The target is the secretion system C-terminal sorting domain-containing protein from the Bacteroidota/Chlorobiota group.

Target sequence: MTAEIAMEEAYRLRAYPNPVQQRATVELAVKERQEGQGRLYDVLGRRVATLHSGPLPAQELRRLRLDASATGLVSGTYFLRVTGEDFVATEQMTVVR

Starting nanobody, numbered sequentially along the chain: QVQLQESGGGLVQAGGSLRLSCAASGSIFRIVQAGWYRQAPGKQRELLASIFSDGIKQYADSVKDRFTISRDNAKNTVYLQINSLKPEDTAVYYCNSEGAPGGGRIGDYWGQGTQVTVSS

Here is the predicted structure of the unmutated complex.
């Protein structure tokens, strides 16, 4: 699900709810069109899920879903990292199962 | 076109140190995440250390007091300093980088490995 937005910041990243029990929404937008990747990592840096890989259109708010059961997440701390061409954004996420 | 080449392995006495290098060839390489793994005969490959584009580092508990990951962005090179080596550290060490060559899509790349052998 996407929506056009106006933004001054280079990127926008939010994830909710946090803590997550079953499902979280990840909101992502970039000011300029660019290649990007969004992944969830555990505390050792293991890649546990990929939320996005490929182009991110400019000024288009994207809502991505993270399903803890479908992803196989156990209770614990994870890091959602989004890497663009000129930025990295990180959200710490706590899973409570 | 992008290839990762590990170097710096070899035979070393217990208590010794080695510095492993992982260089990317072919083109300018923008990393997302790089890591070092090892695999001993009959064992599964295990992640030892990770470094991210913003410099955050993570370590497996078994090695965090003895191993240090670092990188030199200008040289497209990732390093693993491995100190206070024990015979149980004997394994093939692999580097992995997820990243993009200049103008390209993000890909996942592995080196062929370098042997580290620690004698008692």
């Amino acid at each position: 699900m996407t929506a056009e937005i106006a933004m001054e910041e280079a990127y926008r990243l939010r994830a909710y709810p946090n803590p997550v029990q079953q499902r979280a929404t990840v909101e992502l937008a970039v000011k300029e069109r660019q290649e990007g990747q969004g992944r969830l990592y555990d505390v050792l840096g293991r890649r546990v899920a990929t939320l996005h890989s490929g182009p991110l259109p400019a000024q288009e708010l994207r809502r991505l879903r993270l399903d803890a059961s479908a992803t196989g997440l156990v209770s614990g701390t994870y890091f959602l990292r989004v890497t663009g061409e000129d930025f990295v954004a990180t959200e710490q996420m706590t899973v409570v199962r | 076109q992008v290839q990762l080449q590990e170097s710096g392995g070899g035979l070393v006495q217990a208590g010794g140190s080695l510095r492993l290098s992982c260089a990317a060839s072919g083109s300018i390489f923008r990393i997302v995440q790089a890591g070092w793994y090892r695999q001993a005969p009959g064992k599964q490959r295990e992640l030892l250390a990770s470094i991210f584009s913003d410099g955050i580092k993570q370590y497996a508990d078994s090695v965090k007091d003895r191993f240090t990951i670092s990188r030199d962005n200008a040289k497209n090179t990732v390093y693993l300093q491995i100190n206070s080596l024990k015979p149980e550290d004997t394994a093939v060490y692999y580097c992995n980088s997820e990243g993009a060559p200049g103008g390209g899509r993000i890909g996942d790349y592995w080196g062929q490995g370098t042997q580290v052998t620690v004698s008692s």

All structures and binding effects here come from computation rather than experiment.

## Phe52, Tyr59 and Glu98

What does Phe52Leu/Tyr59Gly/Glu98Gln do to the nanobody? The variant ranks far lower than the start, with no reliable pose. In CDR2, Phe52 originally rests against target Tyr41, Gly45 and Arg81, while Tyr59 only grazes Leu44. In CDR3, Glu98 forms salt bridges with target Arg39 and Arg47. Losing Phe52's ring or Glu98's charge could each be costly.

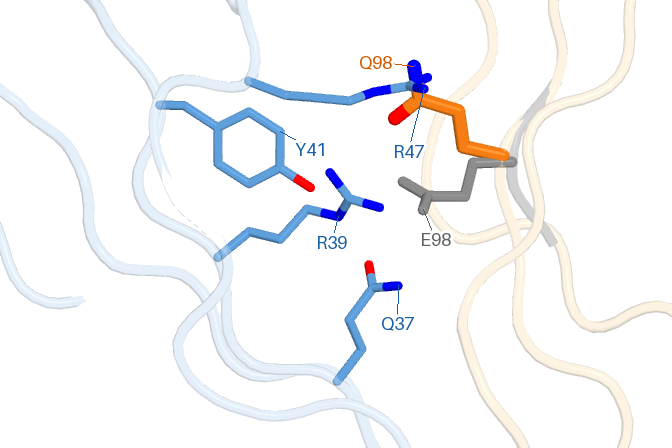
Glu98Gln overlaid on the earlier pose near target Gln37, Arg39, Tyr41 and Arg47, with the old side chain gray, the new orange and target residues blue. Throughout, dashed lines are the polar contacts of just the one model drawn; only those that persist from model to model count as bonds in the text.

## Arg30 and Ile106

How does Arg30Thr/Ile106Val fare? It is predicted to be very damaging, and its placement is uncertain. Arg30 in CDR1 hydrogen-bonds to the backbone of target Gly84, and Ile106 in CDR3 lies against target Gly36 and Gln37. The shorter replacements may not reach.

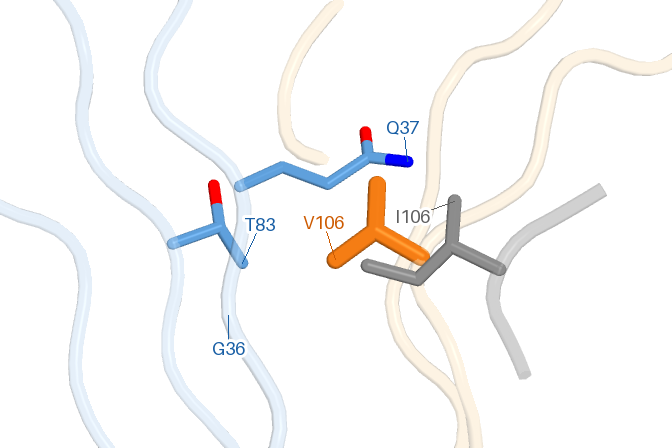
Ile106Val beside target Gly36, Gln37 and Thr83.

## Val32 and Ile56

What about Val32Arg/Ile56Thr? It underperforms badly in silico, with no dependable pose. Binder Val32 sits against target Thr83, while Ile56 just brushes Arg81. A long, positive side chain at 32 may crowd this arginine-bearing surface or be repelled by it.

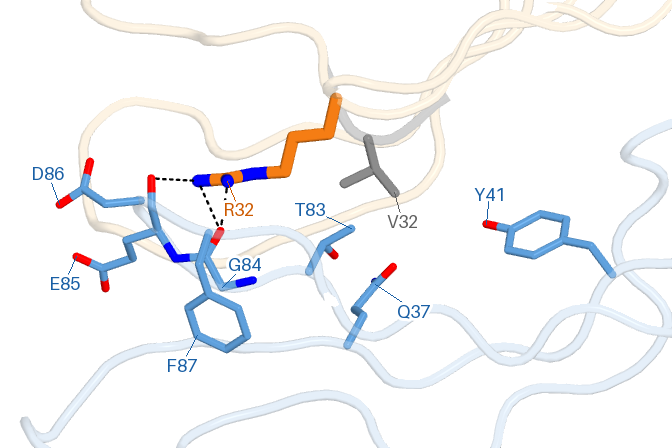
Val32Arg near target Gln37, Tyr41, Thr83 and Gly84.

## Ser53 and Tyr59

What follows from Ser53Leu/Tyr59Leu in CDR2? The predicted effect is strongly negative, and no convincing complex emerges. Both original residues make only glancing contact with the target, so the contacts do not explain the drop.

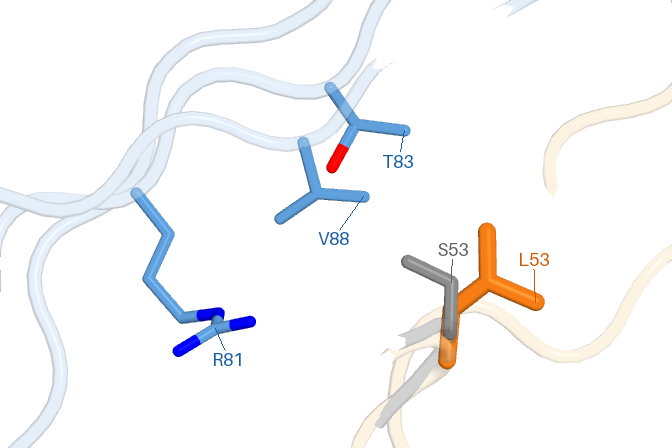
Ser53Leu beside target Arg81, Thr83 and Val88.

## Arg30 and Ile56

Where does Arg30Leu/Ile56Gln rank? Far lower, and without a trustworthy pose. Leucine cannot reproduce Arg30's hydrogen bond to the backbone of target Gly84, which may matter, although the swap at peripheral Ile56 could contribute.

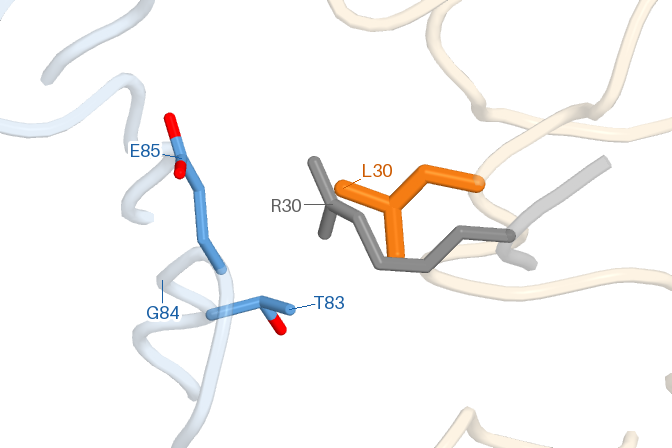
Arg30Leu near target Thr83, Gly84 and Glu85.

## Phe52 and Gln58

How does CDR2 respond to Phe52Met/Gln58Tyr? The pair is predicted to diminish binding sharply, leaving the pose unresolved. A flexible chain replaces the flat ring against target Tyr41, and a bulky ring replaces the glutamine against target Leu44. Either could spoil the fit.

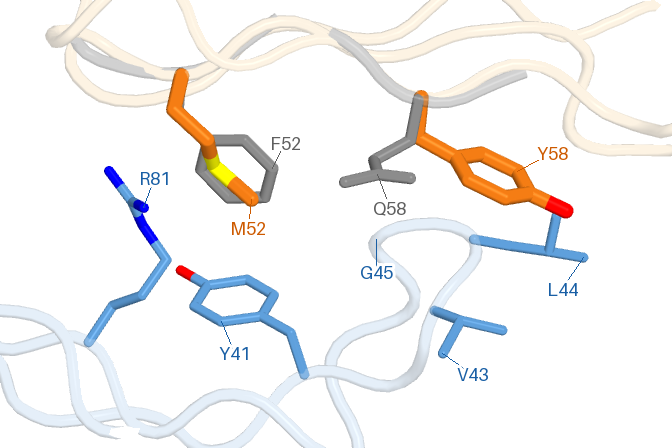
Phe52Met/Gln58Tyr overlaid on the earlier pose near target Tyr41, Leu44, Gly45 and Arg81.

## Phe52, Ser53 and Asp108

What happens with Phe52Val/Ser53Arg/Asp108Gly? This variant ranks far lower and cannot be placed reliably. It shrinks Phe52, adds a positive charge near target Arg81 and removes the CDR3 salt bridge to target Arg47, all plausible liabilities.

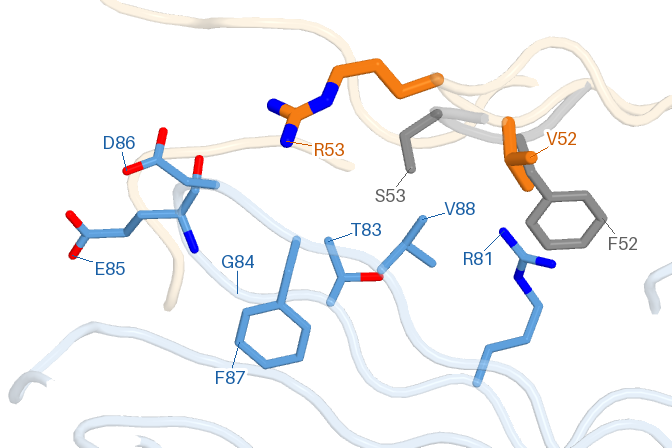
Phe52Val/Ser53Arg overlaid on the earlier pose near target Arg81, Thr83 and Val88.

## Asp54, Arg105 and Ile106

And Asp54Val/Arg105Phe/Ile106Val? It is predicted to be highly damaging, with no clear pose. Valine cannot keep Asp54's salt bridge to target Arg81, which is one possible cause. Binder Arg105 has little contact to lose, while trimming Ile106 may loosen packing against target Gly36 and Gln37.

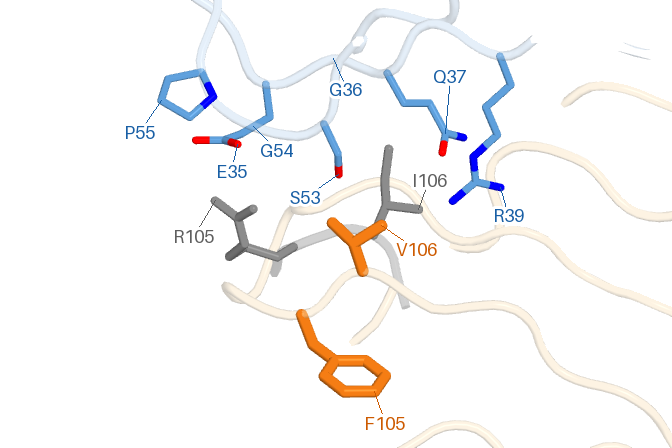
Arg105Phe/Ile106Val near target Glu35, Gly36, Gln37 and Ser53.

## Gln33 and Gln58

What does Gln33Arg/Gln58Leu bring? It outperforms the start in silico and becomes the parent sequence. In CDR1, Arg33 keeps the hydrogen bond to the backbone of target Gly45, gives up the one to Arg47 and now lies against Tyr41. Leu58 meets target Leu44 as glutamine did, perhaps with a better hydrophobic match.

Elsewhere, binder Ser50 and Arg105 gain hydrogen bonds to the target backbone at Leu44 and Ser53, respectively. Binder Glu98 shifts its hydrogen bond from target Gln37 to Tyr41, and Asn96 loses its bond to target Arg47. Neither swap can take sole credit.

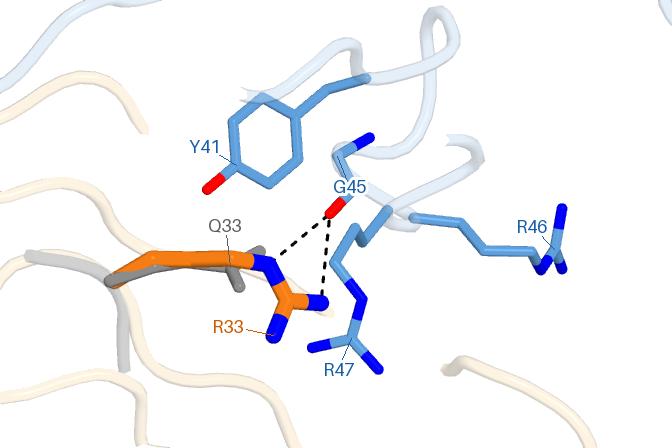
Gln33Arg beside target Tyr41, Gly45, Arg46 and Arg47.

## Val32 and Asp54

How does Val32Asp/Asp54Glu compare with this parent? It is predicted to boost binding, and both swaps carry forward. Asp32 stays against target Thr83, adding a hydrogen bond to it and a salt bridge to Arg81, while Glu54 preserves the existing bridge to that arginine. Flanking Arg81 with acids plausibly explains the gain.

Binder Ser53 and the Gly99 backbone also gain hydrogen bonds, to target Arg81 and Gln37. In exchange, binder Arg30 and Arg105 lose theirs, and Asp108 loses a bridge to target Arg39.

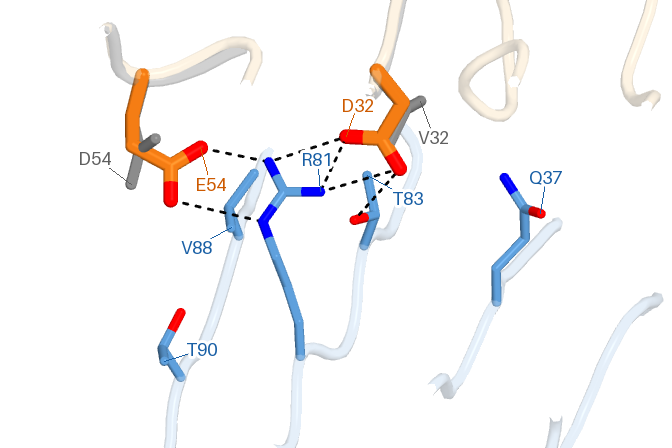
Val32Asp/Asp54Glu near target Arg81, Thr83, Val88 and Thr90.

## Phe52 and Leu58

What is the effect of Phe52Glu/Leu58Phe? The variant ranks far below the parent sequence, with no credible pose. Even near target Arg81, an acid may be a poor substitute for a ring covering Tyr41 and Gly45. Phe58 might also be too large beside target Leu44.

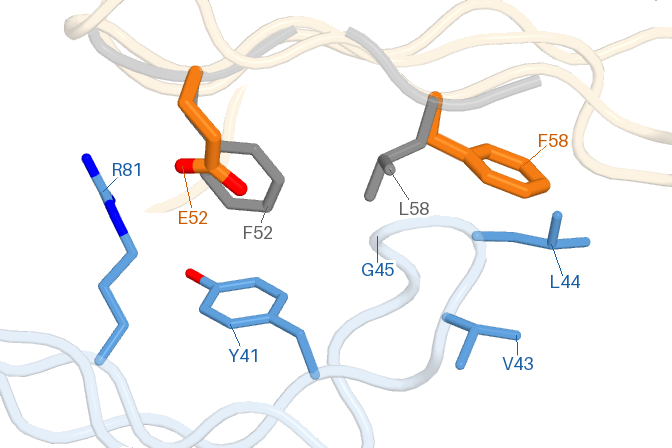
Phe52Glu/Leu58Phe overlaid on the earlier pose near target Tyr41, Leu44, Gly45 and Arg81.

## Glu54, Leu58 and Tyr59

How does Glu54Tyr/Leu58Pro/Tyr59Val perform? The predicted effect is negative. Tyr54 trades the salt bridge with target Arg81 for packing against Val88. Pro58 still meets target Leu44 and Val59 remains marginal, so the lost charge is the most visible suspect, though proline could also strain the backbone.

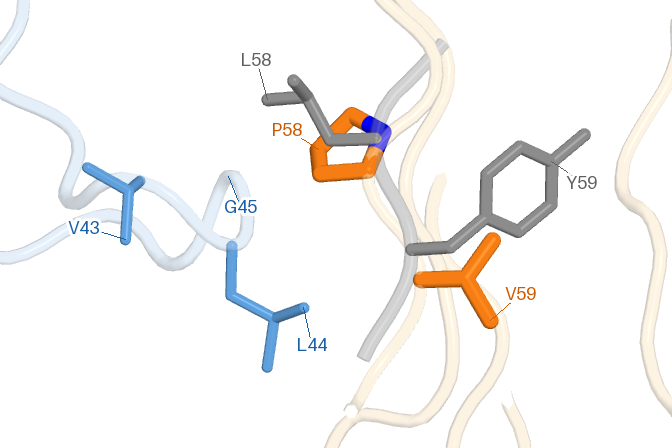
Leu58Pro/Tyr59Val beside target Val43, Leu44 and Gly45.

## Gly99 and Asp108

What does Gly99Val/Asp108Leu do in CDR3? It is predicted to diminish binding greatly. Position 99 loses its backbone hydrogen bond to target Gln37, and Leu108 only skims target Arg47, where aspartate formed a salt bridge. New packing of binder Leu58 against target Val43 and Phe79 apparently cannot compensate.

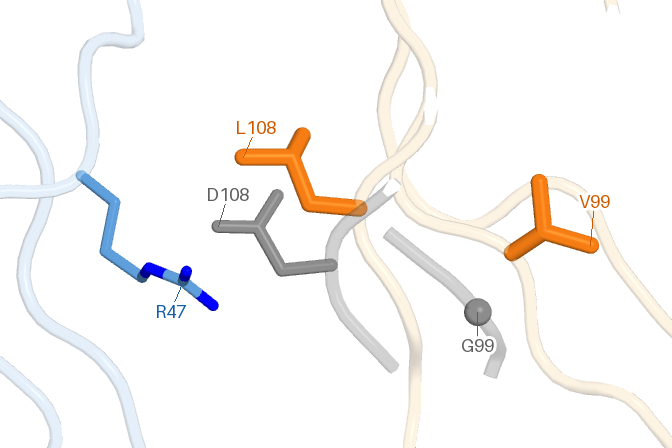
Gly99Val/Asp108Leu with target Arg47.

## Arg33 and Glu54

Does Arg33His/Glu54Asp make a difference? Yes, it underperforms in silico. His33 keeps the contacts with target Tyr41 and Gly45, and Asp54 still pairs with target Arg81, so the contacts leave the decline unexplained.

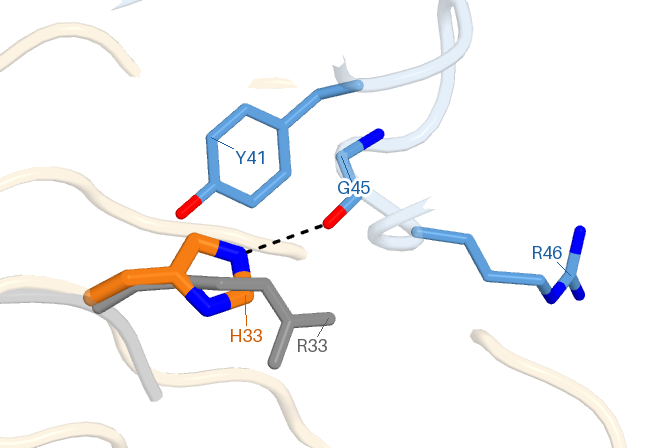
Arg33His beside target Tyr41, Gly45 and Arg46.

## Phe52 and Pro101

Where does Phe52Val/Pro101Phe land? It ranks far lower, and its position on the target is uncertain. In the parent, CDR3's Pro101 nestles against target Glu35, Gly36, Gln37, Thr83 and Gly84. Phenylalanine may not fit there, but losing the ring at 52 could equally be responsible.

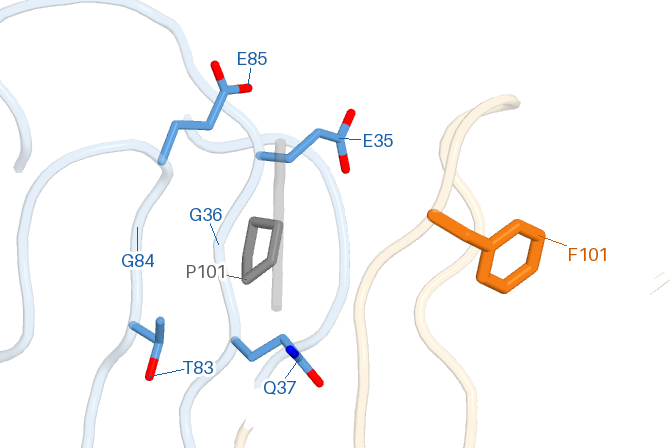
Pro101Phe overlaid on the earlier pose near target Glu35, Gly36, Gln37, Thr83 and Gly84.

## Leu58 and Ile106

What comes of Leu58Asn/Ile106Leu? It is predicted to be tolerated, ranking about level, so the parent sequence stays. Asn58 still lies against target Leu44, suggesting that this position need not be hydrophobic. Leu106 exchanges packing against target Gln37 for a backbone hydrogen bond to Arg39.

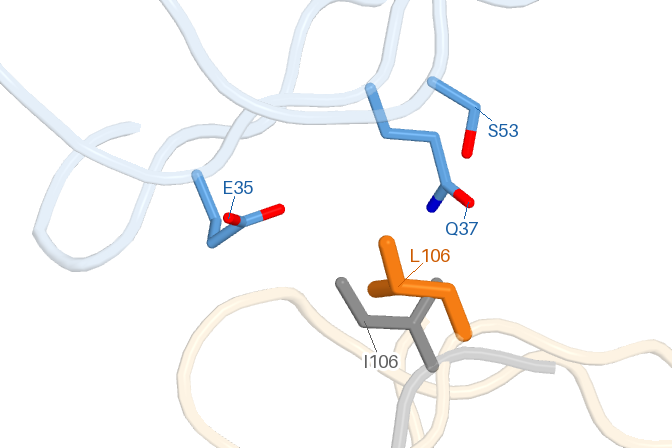
Ile106Leu near target Glu35, Gln37 and Ser53.

## Asp32, Ser50 and Leu58

How about Asp32Leu/Ser50Tyr/Leu58Trp? The predicted effect is severely negative, with no reliable complex. Leu32 can form neither the salt bridge to target Arg81 nor the hydrogen bond to Thr83. Large rings at binder positions 50 and 58 may also crowd the target's Leu44–Gly45 loop, which little Ser50 approaches closely.

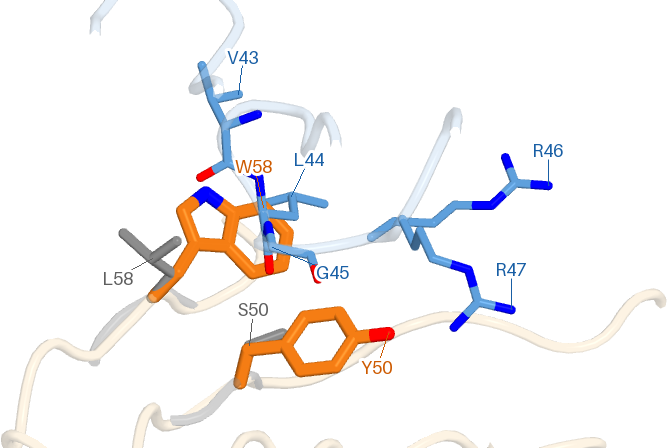
Ser50Tyr/Leu58Trp overlaid on the earlier pose near target Val43, Leu44, Gly45 and Arg46.

## Ser53, Gly103 and Arg105

What does Ser53Asn/Gly103Ser/Arg105Tyr change? It is predicted to be advantageous and becomes the parent sequence, though the contacts do not show why. Asn53 loses serine's hydrogen bond to target Arg81, and positions 103 and 105 have no lasting target contact before or after. Binder Ile106 gains a backbone hydrogen bond to target Arg39, but Asp32 lets go of target Thr83, and Arg33 loses its bond to target Gly45 and sits near the like-charged Arg47.

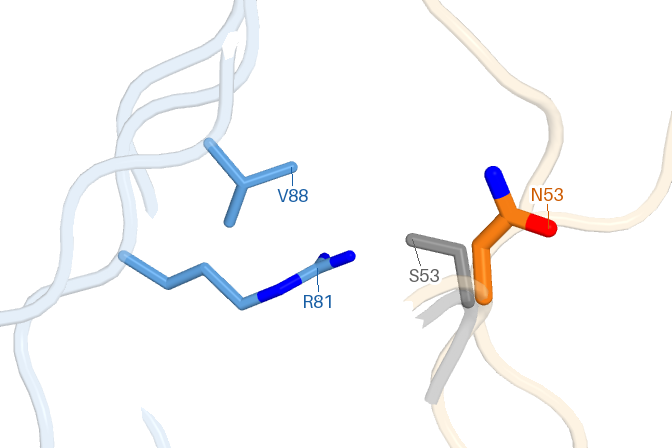
Ser53Asn beside target Arg81 and Val88.

## The resulting nanobody

The best design overall carries Val32Asp/Gln33Arg/Ser53Asn/Asp54Glu/Gln58Leu/Gly103Ser/Arg105Tyr. It ranks far higher than the start and has a confidently predicted interface.

Its sequence: QVQLQESGGGLVQAGGSLRLSCAASGSIFRIDRAGWYRQAPGKQRELLASIFNEGIKLYADSVKDRFTISRDNAKNTVYLQINSLKPEDTAVYYCNSEGAPGSGYIGDYWGQGTQVTVSS

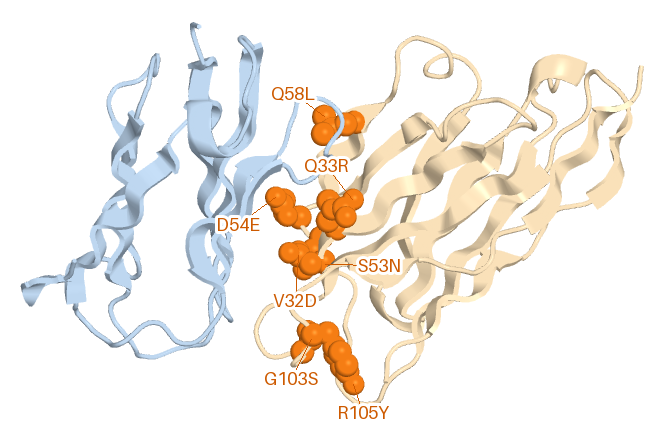
The whole final complex, with the target pale blue, the binder pale orange and side chains that differ from the start as orange spheres.

## What this target wants

The predictions favor acids facing the target's arginines: binder Asp32 and Glu54 at Arg81, Glu98 at Arg39 and Arg47, and Asp108 at Arg47. They also favor close packing, with the binder's aromatic Phe52 and long Arg33 against target Tyr41, and compact Pro101 by target Gly36 and Thr83. Around target Leu44, the preferred binder offers framework Leu47, a small hydrogen-bonding Ser50 and a medium-sized residue such as leucine at 58.

The changes to avoid are removing those acids' charges, replacing Phe52 and putting an aromatic ring at 58. Every variant that does so ranks lower, though the swaps always come in combination, so each individual preference remains an inference.